# Binder Design Against a GST C-Terminal Domain-Containing Protein

The target is a GST C-terminal domain-containing protein from Ktedonobacterales, and the binder is a minibinder of 65 residues.

Target sequence: MDFEQGYRLTRQAWIDGVKAFHPTPKEAYILPWEKMSSWEQEAVKALYQHVRNIILPGLKEDIRISPEHGGYLVCSIWNVLMFQLLRDPKPSYVKHFNELDEWQQKTDIKMFEAIEATVLQEISLQR

Starting design: MTTGEKLEELVDRLIEAMESKDFEEAQEALIELFEEIKKLSDDEEKEKLYEKHIVRFYRELAKRR

Co-folded model of the target and the binder:
């Protein structure tokens, strides 16, 4: 698994989640990778890397957490990145997981599951 | 404070914050954890300490299903 494949799959999981769960998705929510701004691309790369760094040791021990905890982690890490990358992030960019609309909670869970599957495949290839 | 003591403390804070739904504390603990992760590069002993505490984190969360 290379780094680019990982963060591309993370973005695709966001796109898939918005399409599946959002009642009226806007095109701006699901821009393909090549149309995203530079800072948004960097945010997705960092999200993948940080989530992977946290989940890999647990997955190597064959321990799984709930999808809800996974979505919580994705949301919390995204908020950290927004405060690091933006001088004054909009309140809507940094909502806590329980404040999110259902479509976004489900989409964050879908991103966690995609990253988890990617990391599990990485572990499998190393065994 | 040793790396092991700091990682133990940060993981304890993160577990408690997630269990209590204290989202601001969870984010602060994550910020500090990411700073510690940056310090682990090229130090196998410190990387093993990190892995130990993340496994503990995962076990505690798994109990909460």
């Amino acid at each position: 698994m290379d780094f680019e494949q990982g963060y591309r799959l993370t973005r695709q999981a966001w796109i898939d989640g918005v399409k599946a769960f959002h009642p009226t998705p806007k095109e701006a929510y699901i821009l393909p990778w090549e149309k995203m701004s530079s800072w948004e691309q960097e945010a997705v790369k960092a999200l993948y890397q940080h989530v992977r760094n946290i989940i890999l040791p647990g997955l190597k021990e064959d321990i799984r957490i709930s999808p809800e905890h996974g979505g919580y982690l994705v949301c919390s890490i995204w908020n950290v990145l927004m405060f690091q990358l933006l001088r004054d992030p909009k309140p809507s960019y940094v909502k806590h997981f329980n404040e999110l609309d259902e479509w976004q909670q489900k989409t964050d869970i879908k991103m966690f599951e995609a990253i988890e599957a990617t990391v599990l495949q990485e572990i499998s290839l190393q065994r | 404070m040793t790396t092991g003591e700091k990682l133990e403390e940060l993981v304890d804070r993160l577990i408690e914050a997630m269990e209590s739904k204290d989202f601001e504390e969870a984010q602060e603990a994550l910020i500090e954890l990411f700073e510690e992760i940056k310090k682990l590069s090229d130090d196998e002993e410190k990387e093993k300490l990190y892995e130990k505490h993340i496994v503990r984190f995962y076990r505690e969360l798994a109990k909460r299903r």

All structures and outcomes here were computed by a structure prediction model, not measured in the lab, so whether any of these designs really binds is unknown.

## Trial 1: Lys21Arg and Leu61Tyr

The mutations Lys21Arg, in a loop, and Leu61Tyr, in helix 3, were made together in the starting design, which was the best design so far. The variant came out far behind in the prediction, and the starting design was kept. Binder Leu61 had sat against target Ile65 and His69, while Lys21 had no lasting partner on the target. The model could not place the variant with confidence, so no new contacts can be read. A likely reason is that the larger, partly polar tyrosine suited the space filled by leucine poorly, though the two mutations were not separated.

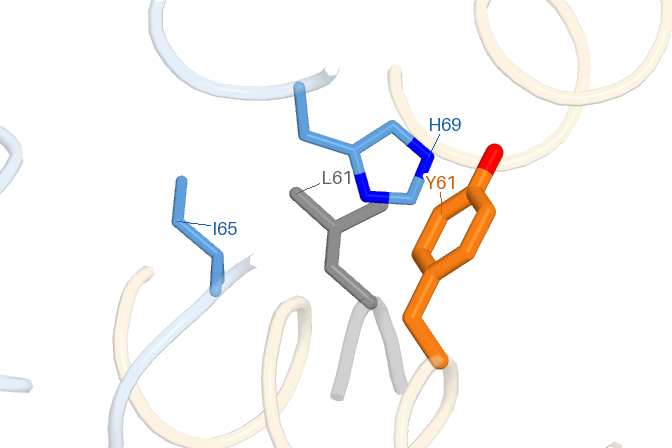
Leu61Tyr laid onto the earlier design's pose, with the old side chain in gray, the new one in orange, and target Ile65 and His69 in blue. Throughout, dashed lines are the polar contacts of just the one model drawn; the text counts only contacts that most of the models share.

## Trial 2: Glu24Gln and Leu30Met

Glu24Gln and Leu30Met, both in helix 2, were predicted to destabilize the complex strongly, so neither was carried forward. The contacts at the mutated positions hardly moved: residue 24 stayed at the fringe of target His96, and methionine 30 still touched Ser76, as leucine had. The losses lay elsewhere. Binder Met18 no longer reached target Leu73, Tyr50 lost its hydrogen bond to the backbone of Asn53, and Glu51 came away from Pro57. Some contacts were also gained, including one from binder Ile31 to Phe83. This mixed picture does not fully explain so large a drop.

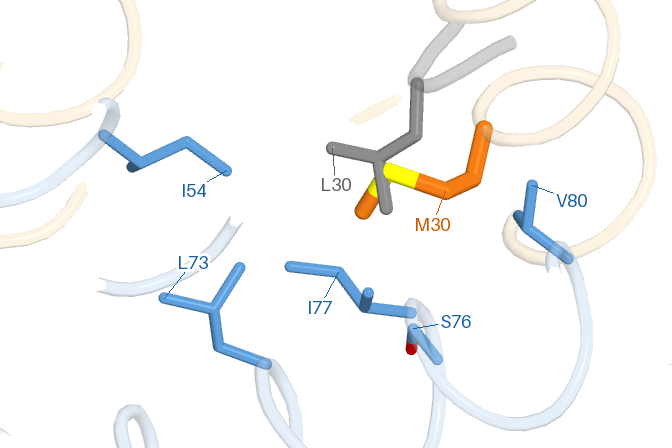
Leu30Met in helix 2, shown with target Ile54, Leu73, Ser76, Ile77 and Val80.

## Trial 3: Glu24Asp and Tyr58Arg

With Glu24Asp in helix 2 and Tyr58Arg in helix 3, predicted affinity fell sharply, and the best design so far was unchanged. Tyr58 had been one of the binder's busiest residues, lying against target Ile55, Gly58, Ile63 and Ile65. Glu24 had made only slight contact with His96. The model gave no reliable placement for the variant. The probable problem was arginine's positive charge, which is poorly matched to a largely nonpolar patch, but the paired design leaves some doubt.

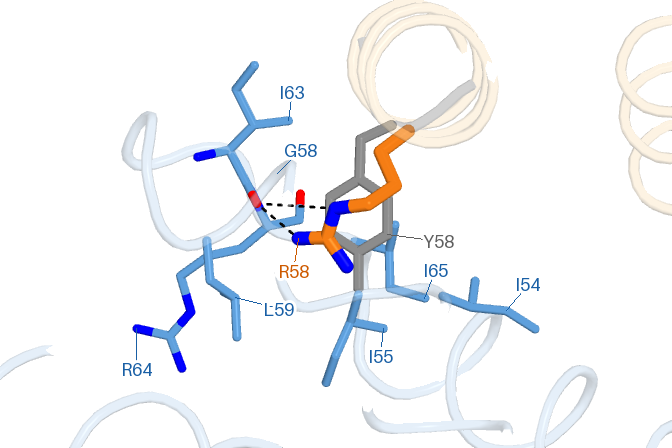
Tyr58Arg in helix 3, shown with target Ile54, Ile55, Gly58, Leu59, Ile63, Arg64 and Ile65.

## Trial 4: Phe57Tyr and Arg64Lys

Phe57Tyr, in helix 3, and Arg64Lys, in the loop after it, made a much poorer predicted binder, and both were dropped. Phe57 had packed against target Ile54 and Leu73, two purely aliphatic side chains, whereas binder Arg64 had only grazed His69. No trustworthy pose came back for the variant. Tyrosine keeps the aromatic ring but adds a polar hydroxyl, which may have been unwelcome between two greasy neighbors.

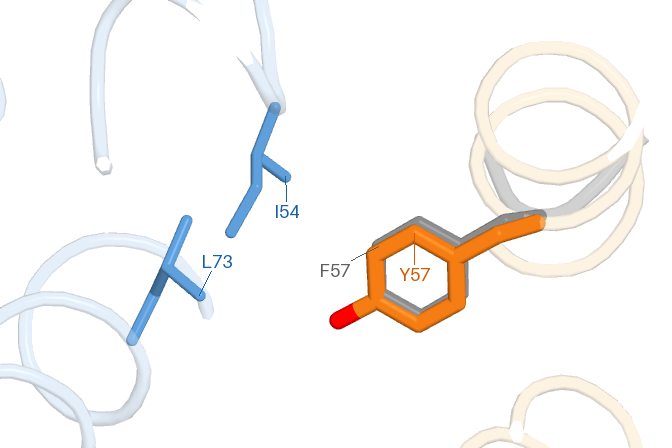
Phe57Tyr in helix 3, shown with target Ile54 and Leu73.

## Trial 5: Glu24Gln, Arg59Asn, Leu61Ile and Arg64Val

Four mutations were combined: Glu24Gln in helix 2, Arg59Asn and Leu61Ile in helix 3, and Arg64Val in the loop. The result was expected to be a much weaker binder, and the starting design remained the best. Arg59 had lain along target Ile63, and Leu61 against Ile65 and His69; the other two positions had only marginal contact. The variant's position on the target was too uncertain to interpret. Asparagine is shorter than arginine and may have given up the contact with Ile63, but the share of each mutation in the loss is unknown.

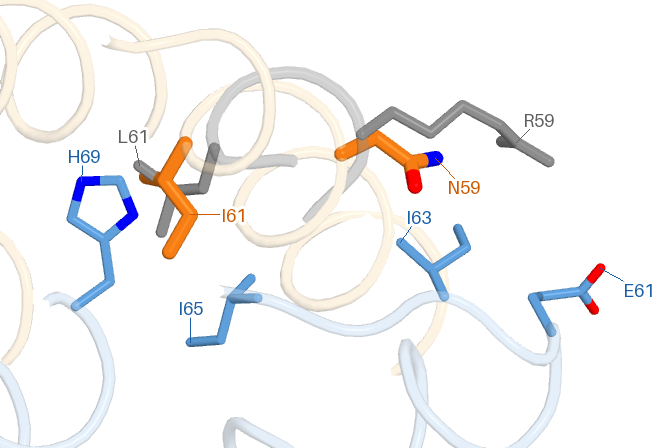
Leu61Ile and Arg59Asn laid onto the earlier design's pose, shown with target Glu61, Ile63, Ile65 and His69.

## Trial 6: Phe23Tyr, Phe34His, Tyr58Val and Arg59Met

Phe23Tyr and Phe34His in helix 2 were joined by Tyr58Val and Arg59Met in helix 3. This combination was predicted to destabilize the complex by a wide margin, and none of it was kept. All four positions had been in use. Phe23 touched target Tyr72, His96 and Asn98; Phe34 touched His50, Ile54, Ile77 and Val80; Tyr58 and Arg59 covered the stretch around Ile63. The model found no dependable arrangement for the variant. Replacing large side chains with smaller or more polar ones probably cost nonpolar contact, though no single mutation can be blamed.

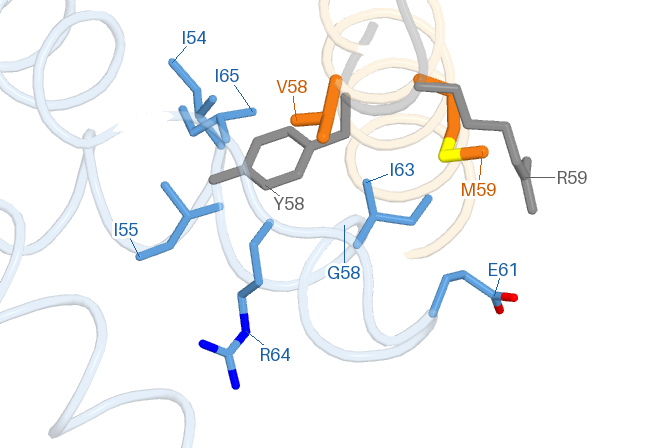
Tyr58Val and Arg59Met laid onto the earlier design's pose, shown with target Ile54, Ile55, Gly58, Glu61, Ile63, Arg64 and Ile65.

## Trial 7: Glu51Ala and Tyr58Met

Glu51Ala and Tyr58Met, both in helix 3, came out ahead in the prediction, a plain gain, and both were carried forward. Alanine 51 still touched target Pro57, without glutamate's charge. Methionine 58 held every contact tyrosine had made, with Ile55, Gly58, Ile63 and Ile65. Elsewhere, binder Phe23 gained target Phe97, while Phe57 lost Leu73. Methionine is long, flexible and nonpolar, which may suit this mostly aliphatic patch, but the trial does not show which mutation brought the gain.

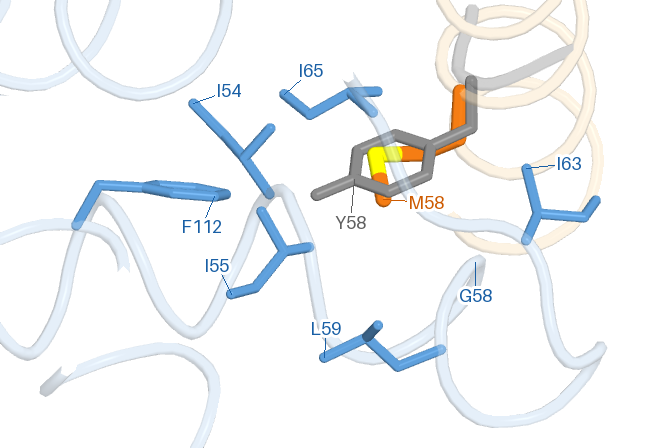
Tyr58Met in helix 3, shown with target Ile54, Ile55, Gly58, Leu59, Ile63, Ile65 and Phe112.

## Trial 8: Ala17Tyr, Gln27Tyr, Arg59Met and Leu61Phe

Made on the new best design, Ala17Tyr in helix 1, Gln27Tyr in helix 2, and Arg59Met and Leu61Phe in helix 3 gave a far poorer predicted binder. The best design so far stood. Gln27 had packed on target Ser76, Asn79 and Val80 and formed a hydrogen bond to Asn79. Ala17 had only brushed Tyr72, while Arg59 and Leu61 had covered Ile63, Ile65 and His69. The variant could not be placed reliably. Three bulky aromatic rings may have been too much for the space available, but the mutations cannot be told apart.

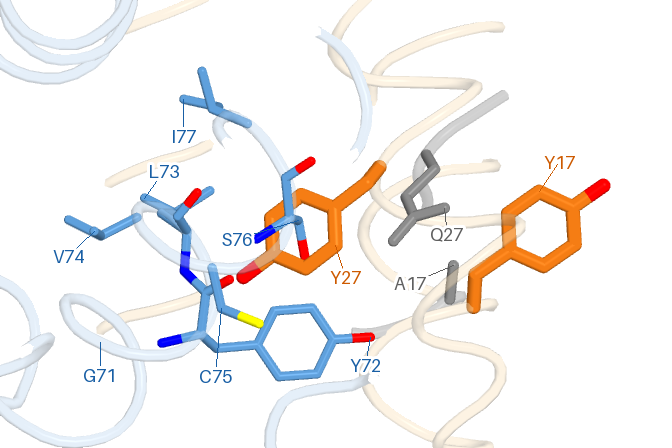
Gln27Tyr and Ala17Tyr laid onto the earlier design's pose, shown with target residues from Gly71 to Ile77.

## Trial 9: Lys21Glu and Glu24Asp

For Lys21Glu in the loop and Glu24Asp in helix 2, predicted affinity was about level with the best design so far, which was kept. Glutamate 21 stayed near target Asn98 but lost its slight touch on Tyr72. Aspartate 24 formed a hydrogen bond to His96, where glutamate had made only faint contact. Binder Phe57 regained Leu73, while Ala51 lost Pro57. These changes may have offset one another. Since Glu24Asp was tolerated here, it seems less likely than Tyr58Arg to have caused the collapse in their shared trial, although the surrounding design had changed.

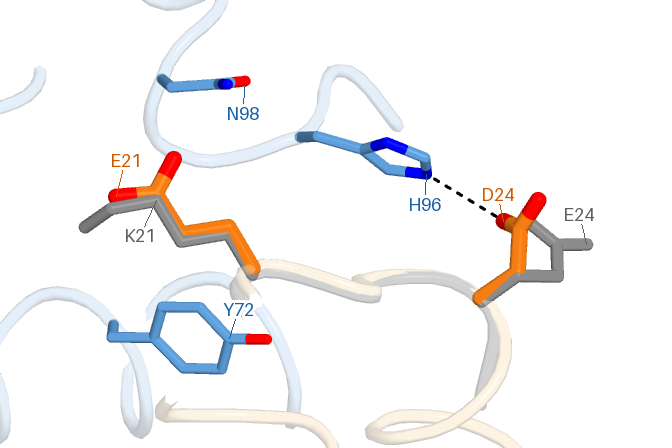
Lys21Glu and Glu24Asp, shown with target Tyr72, His96 and Asn98.

## Trial 10: Gln27Glu and Val55Leu

Gln27Glu in helix 2 and Val55Leu in helix 3 were expected to give a much weaker binder, and neither was kept. Gln27 had supplied packing on target Ser76, Asn79 and Val80 and the hydrogen bond to Asn79. Val55 had sat between Pro57 and Glu61. No confident placement was obtained. Leucine is larger than valine and may have crowded that spot, while glutamate added a negative charge at position 27; this trial alone could not say which mattered.

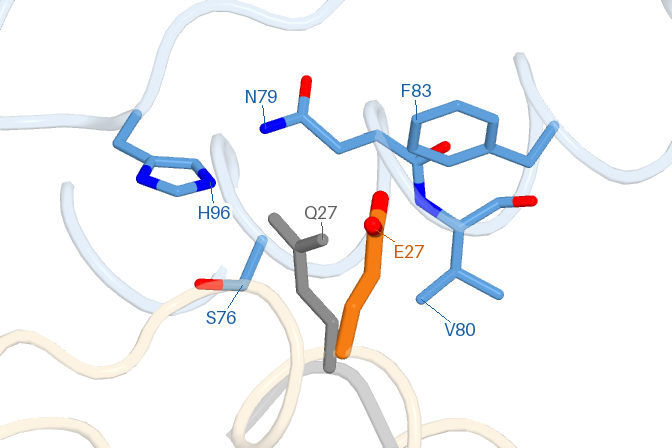
Gln27Glu laid onto the earlier design's pose, shown with target Ser76, Asn79, Val80, Phe83 and His96.

## Trial 11: Ala17His, Ala26Gly, Leu61Met and Arg64Tyr

Ala17His in helix 1, Ala26Gly in helix 2, Leu61Met in helix 3 and Arg64Tyr in the loop came out far behind in the prediction, and the best design so far was unchanged. Here the contacts could be read. Glycine 26 nearly lost target Tyr72, and methionine 61 kept Ile65 but gave up His69. Tyrosine 64 packed on His69 instead, and binder Arg65 reached Ile65. Gln27 also lost Val80. Glycine tends to loosen a helix, which may have contributed, but these modest shifts do not account for the size of the fall.

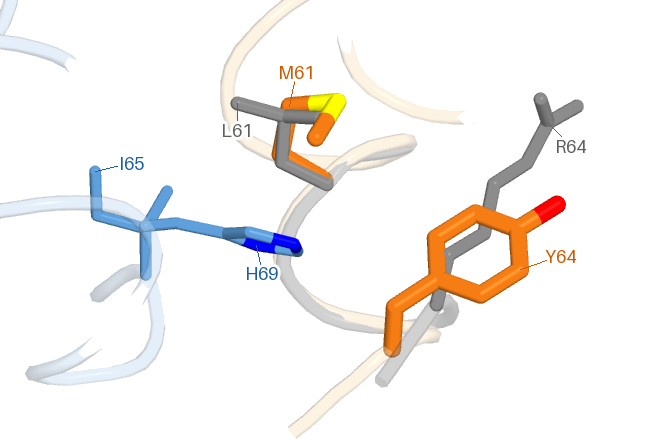
Leu61Met and Arg64Tyr, shown with target Ile65 and His69.

## Trial 12: Met18Ile and Leu30Tyr

Met18Ile in helix 1 and Leu30Tyr in helix 2 were predicted to destabilize the complex severely, so both were set aside. Met18 had spread across target His69, Tyr72 and Leu73, and Leu30 had packed on Ser76 and Ile77. The model was not confident of any pose for the variant. Tyrosine's bulk at position 30 is a plausible cause, but isoleucine's shorter, branched side chain may also have played a part.

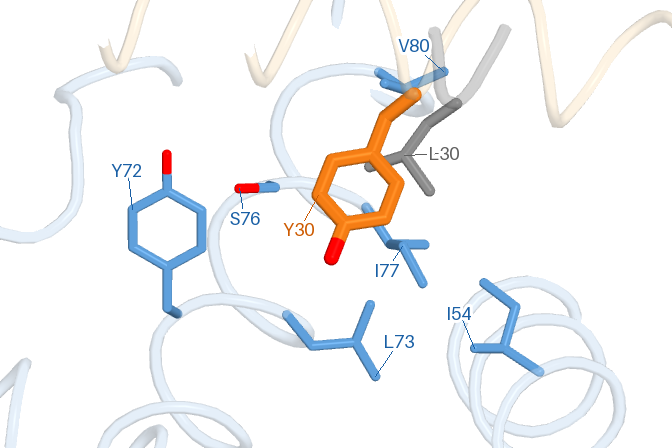
Leu30Tyr in helix 2, shown with target Ile54, Tyr72, Leu73, Ser76, Ile77 and Val80.

## Trial 13: Ile37His and Ile54Met

Ile37His in helix 2 and Ile54Met in helix 3 were predicted to stabilize the complex by a large margin, and both were carried forward. Histidine 37 packed on target Asn53, which isoleucine had scarcely met. Methionine 54 kept isoleucine's contacts with target Ile54 and Pro57, and binder Phe57 regained Leu73. A polar histidine is a reasonable match for polar Asn53, while methionine kept its own site nonpolar. How the gain divides between them is not known.

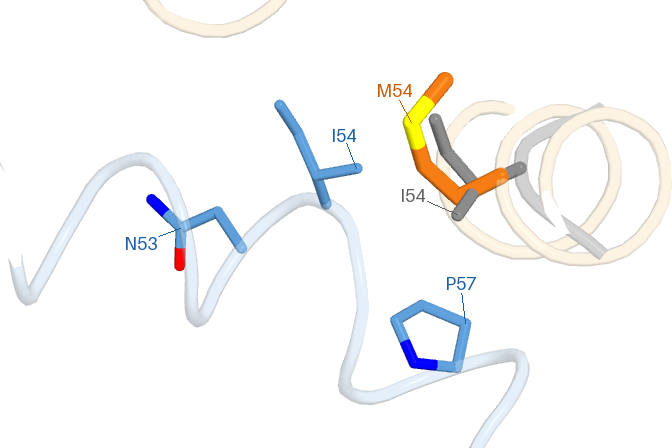
Ile54Met in helix 3, shown with target Asn53, Ile54 and Pro57.

## Trial 14: Ala17Ser and Met58Leu

Ala17Ser in helix 1 and Met58Leu in helix 3 left predicted affinity essentially unchanged, so the best design so far was retained. Serine 17 kept the same slight contact with target Tyr72. Leucine 58 held Ile55, Gly58 and Ile65 and added Ile54, but lost Leu59 and Ile63. Binder Leu33 also came to rest on target Ile54. Leucine and methionine are both sizable and nonpolar, which may be why the exchange made so little difference.

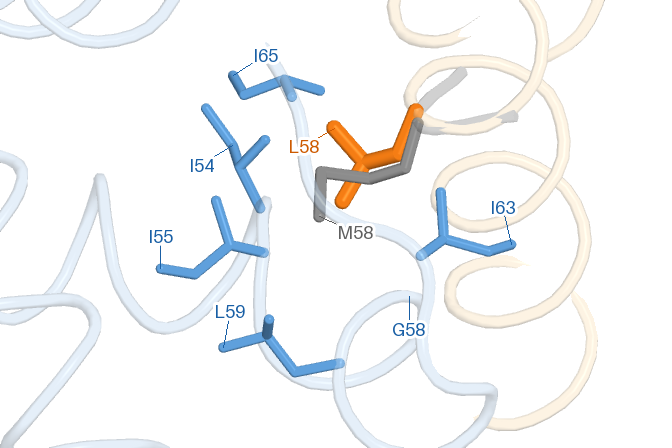
Met58Leu in helix 3, shown with target Ile54, Ile55, Gly58, Leu59, Ile63 and Ile65.

## Trial 15: Thr3Ser, Gly4Asp, Met18Leu and Gln27Glu

Thr3Ser, Gly4Asp and Met18Leu in helix 1, with Gln27Glu in helix 2, made a better predicted binder, and all four were carried forward. Residues 3 and 4 had no steady contact with the target before or after. Leucine 18 kept Tyr72 but lost His69 and Leu73, and binder Ala26 lost Tyr72. Glutamate 27 preserved all of glutamine's contacts, including the hydrogen bond to Asn79. With contacts only held or lost, the interface does not explain the gain. It does show that Gln27Glu could be accommodated, which shifts some suspicion for its earlier failure onto Val55Leu.

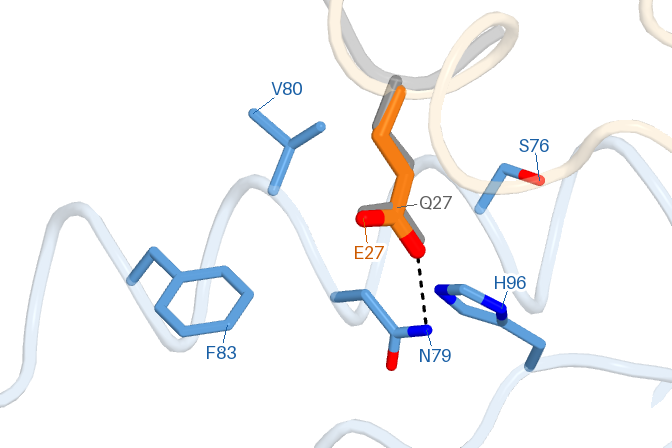
Gln27Glu in helix 2, shown with target Ser76, Asn79, Val80, Phe83 and His96.

## Trial 16: Phe23Arg and Glu27Leu

Phe23Arg and Glu27Leu, both in helix 2, were expected to give a weaker binder, and the best design so far was kept. Arginine 23 formed a hydrogen bond to the backbone of target Val94 and still packed on His96, but it gave up Tyr72, Phe97 and Asn98. Leucine 27 added Phe83 to its packing yet lost the hydrogen bond to Asn79. The likeliest reason is that a charged chain replaced an aromatic ring beside aromatic neighbors, though the lost hydrogen bond may also have counted.

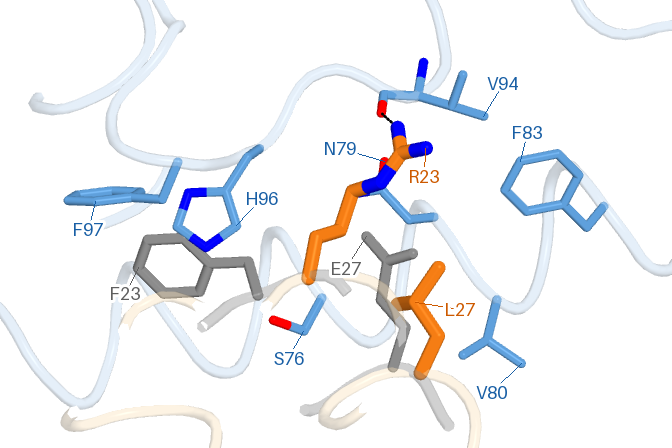
Glu27Leu and Phe23Arg, shown with target Ser76, Asn79, Val80, Phe83, Val94, His96 and Phe97.

## Trial 17: Tyr50Lys, Met54Thr, Arg59Lys and Arg65Lys

Tyr50Lys, Met54Thr and Arg59Lys in helix 3, with Arg65Lys in the loop, lowered predicted affinity, and none was kept. Lysine 50 lost both the packing on target Asn53 and the hydrogen bond to its backbone. Threonine 54 kept Ile54 but let go of Pro57, and lysine 59 still lay on Ile63 without the salt bridge to Glu61. Binder His37 also lost Asn53. Smaller or less well matched side chains probably weakened this face together.

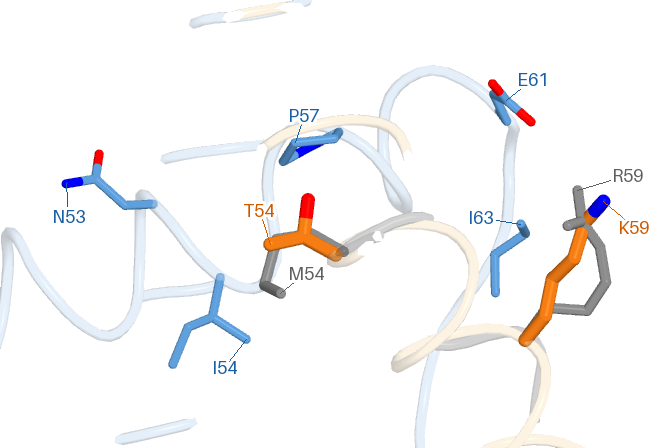
Met54Thr and Arg59Lys in helix 3, shown with target Asn53, Ile54, Pro57, Glu61 and Ile63.

## The Final Design

The best design overall was the one from Trial 15. It carried Glu51Ala, Tyr58Met, Ile37His, Ile54Met, Thr3Ser, Gly4Asp, Met18Leu and Gln27Glu, and its predicted affinity was far above that of the starting design.

Final design: MTSDEKLEELVDRLIEALESKDFEEAEEALIELFEEHKKLSDDEEKEKLYAKHMVRFMRELAKRR

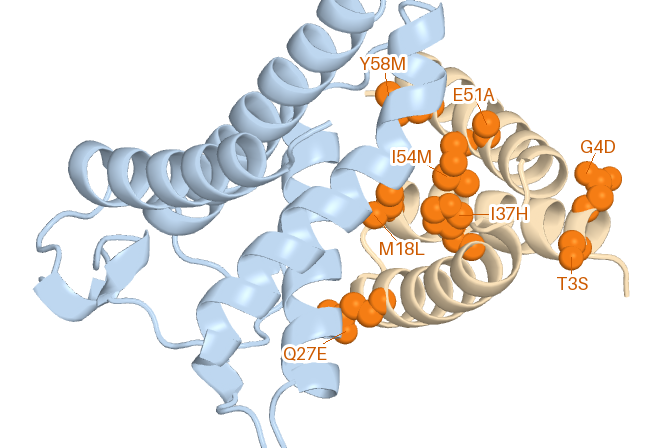
The whole final complex, with the target in pale blue, the binder in pale orange, and the side chains that differ from the start as orange spheres.

## What This Target Wants from a Binder

The predictions favored a broad nonpolar face on helices 2 and 3, edged with a few well-placed polar groups. At binder position 58, methionine or leucine suited target Ile55, Gly58 and Ile65; arginine and valine appeared only in variants that fell far behind. Position 54 favored methionine against target Ile54 and Pro57, and threonine there came with a loss. Phenylalanine was the safest choice at 23, 34 and 57, where every variant that replaced it did worse.

Leucine was best left alone at 30 and 61. All substitutes tried there, whether aromatic or aliphatic, came in losing combinations, so the evidence is consistent but not isolated. Valine 55 deserves the same caution.

Among polar positions, glutamine or glutamate at 27 could pair with target Asn79. Histidine 37 and Tyr50 both met Asn53, and Arg59 could reach Glu61 while covering Ile63. Position 24 tolerated aspartate near His96.

What the predictions disfavored was charge in the nonpolar patches, extra bulk in filled spaces, and the loss of polar partners at the edges. Because most mutations were tested in groups, these are leads to test one at a time, not settled rules.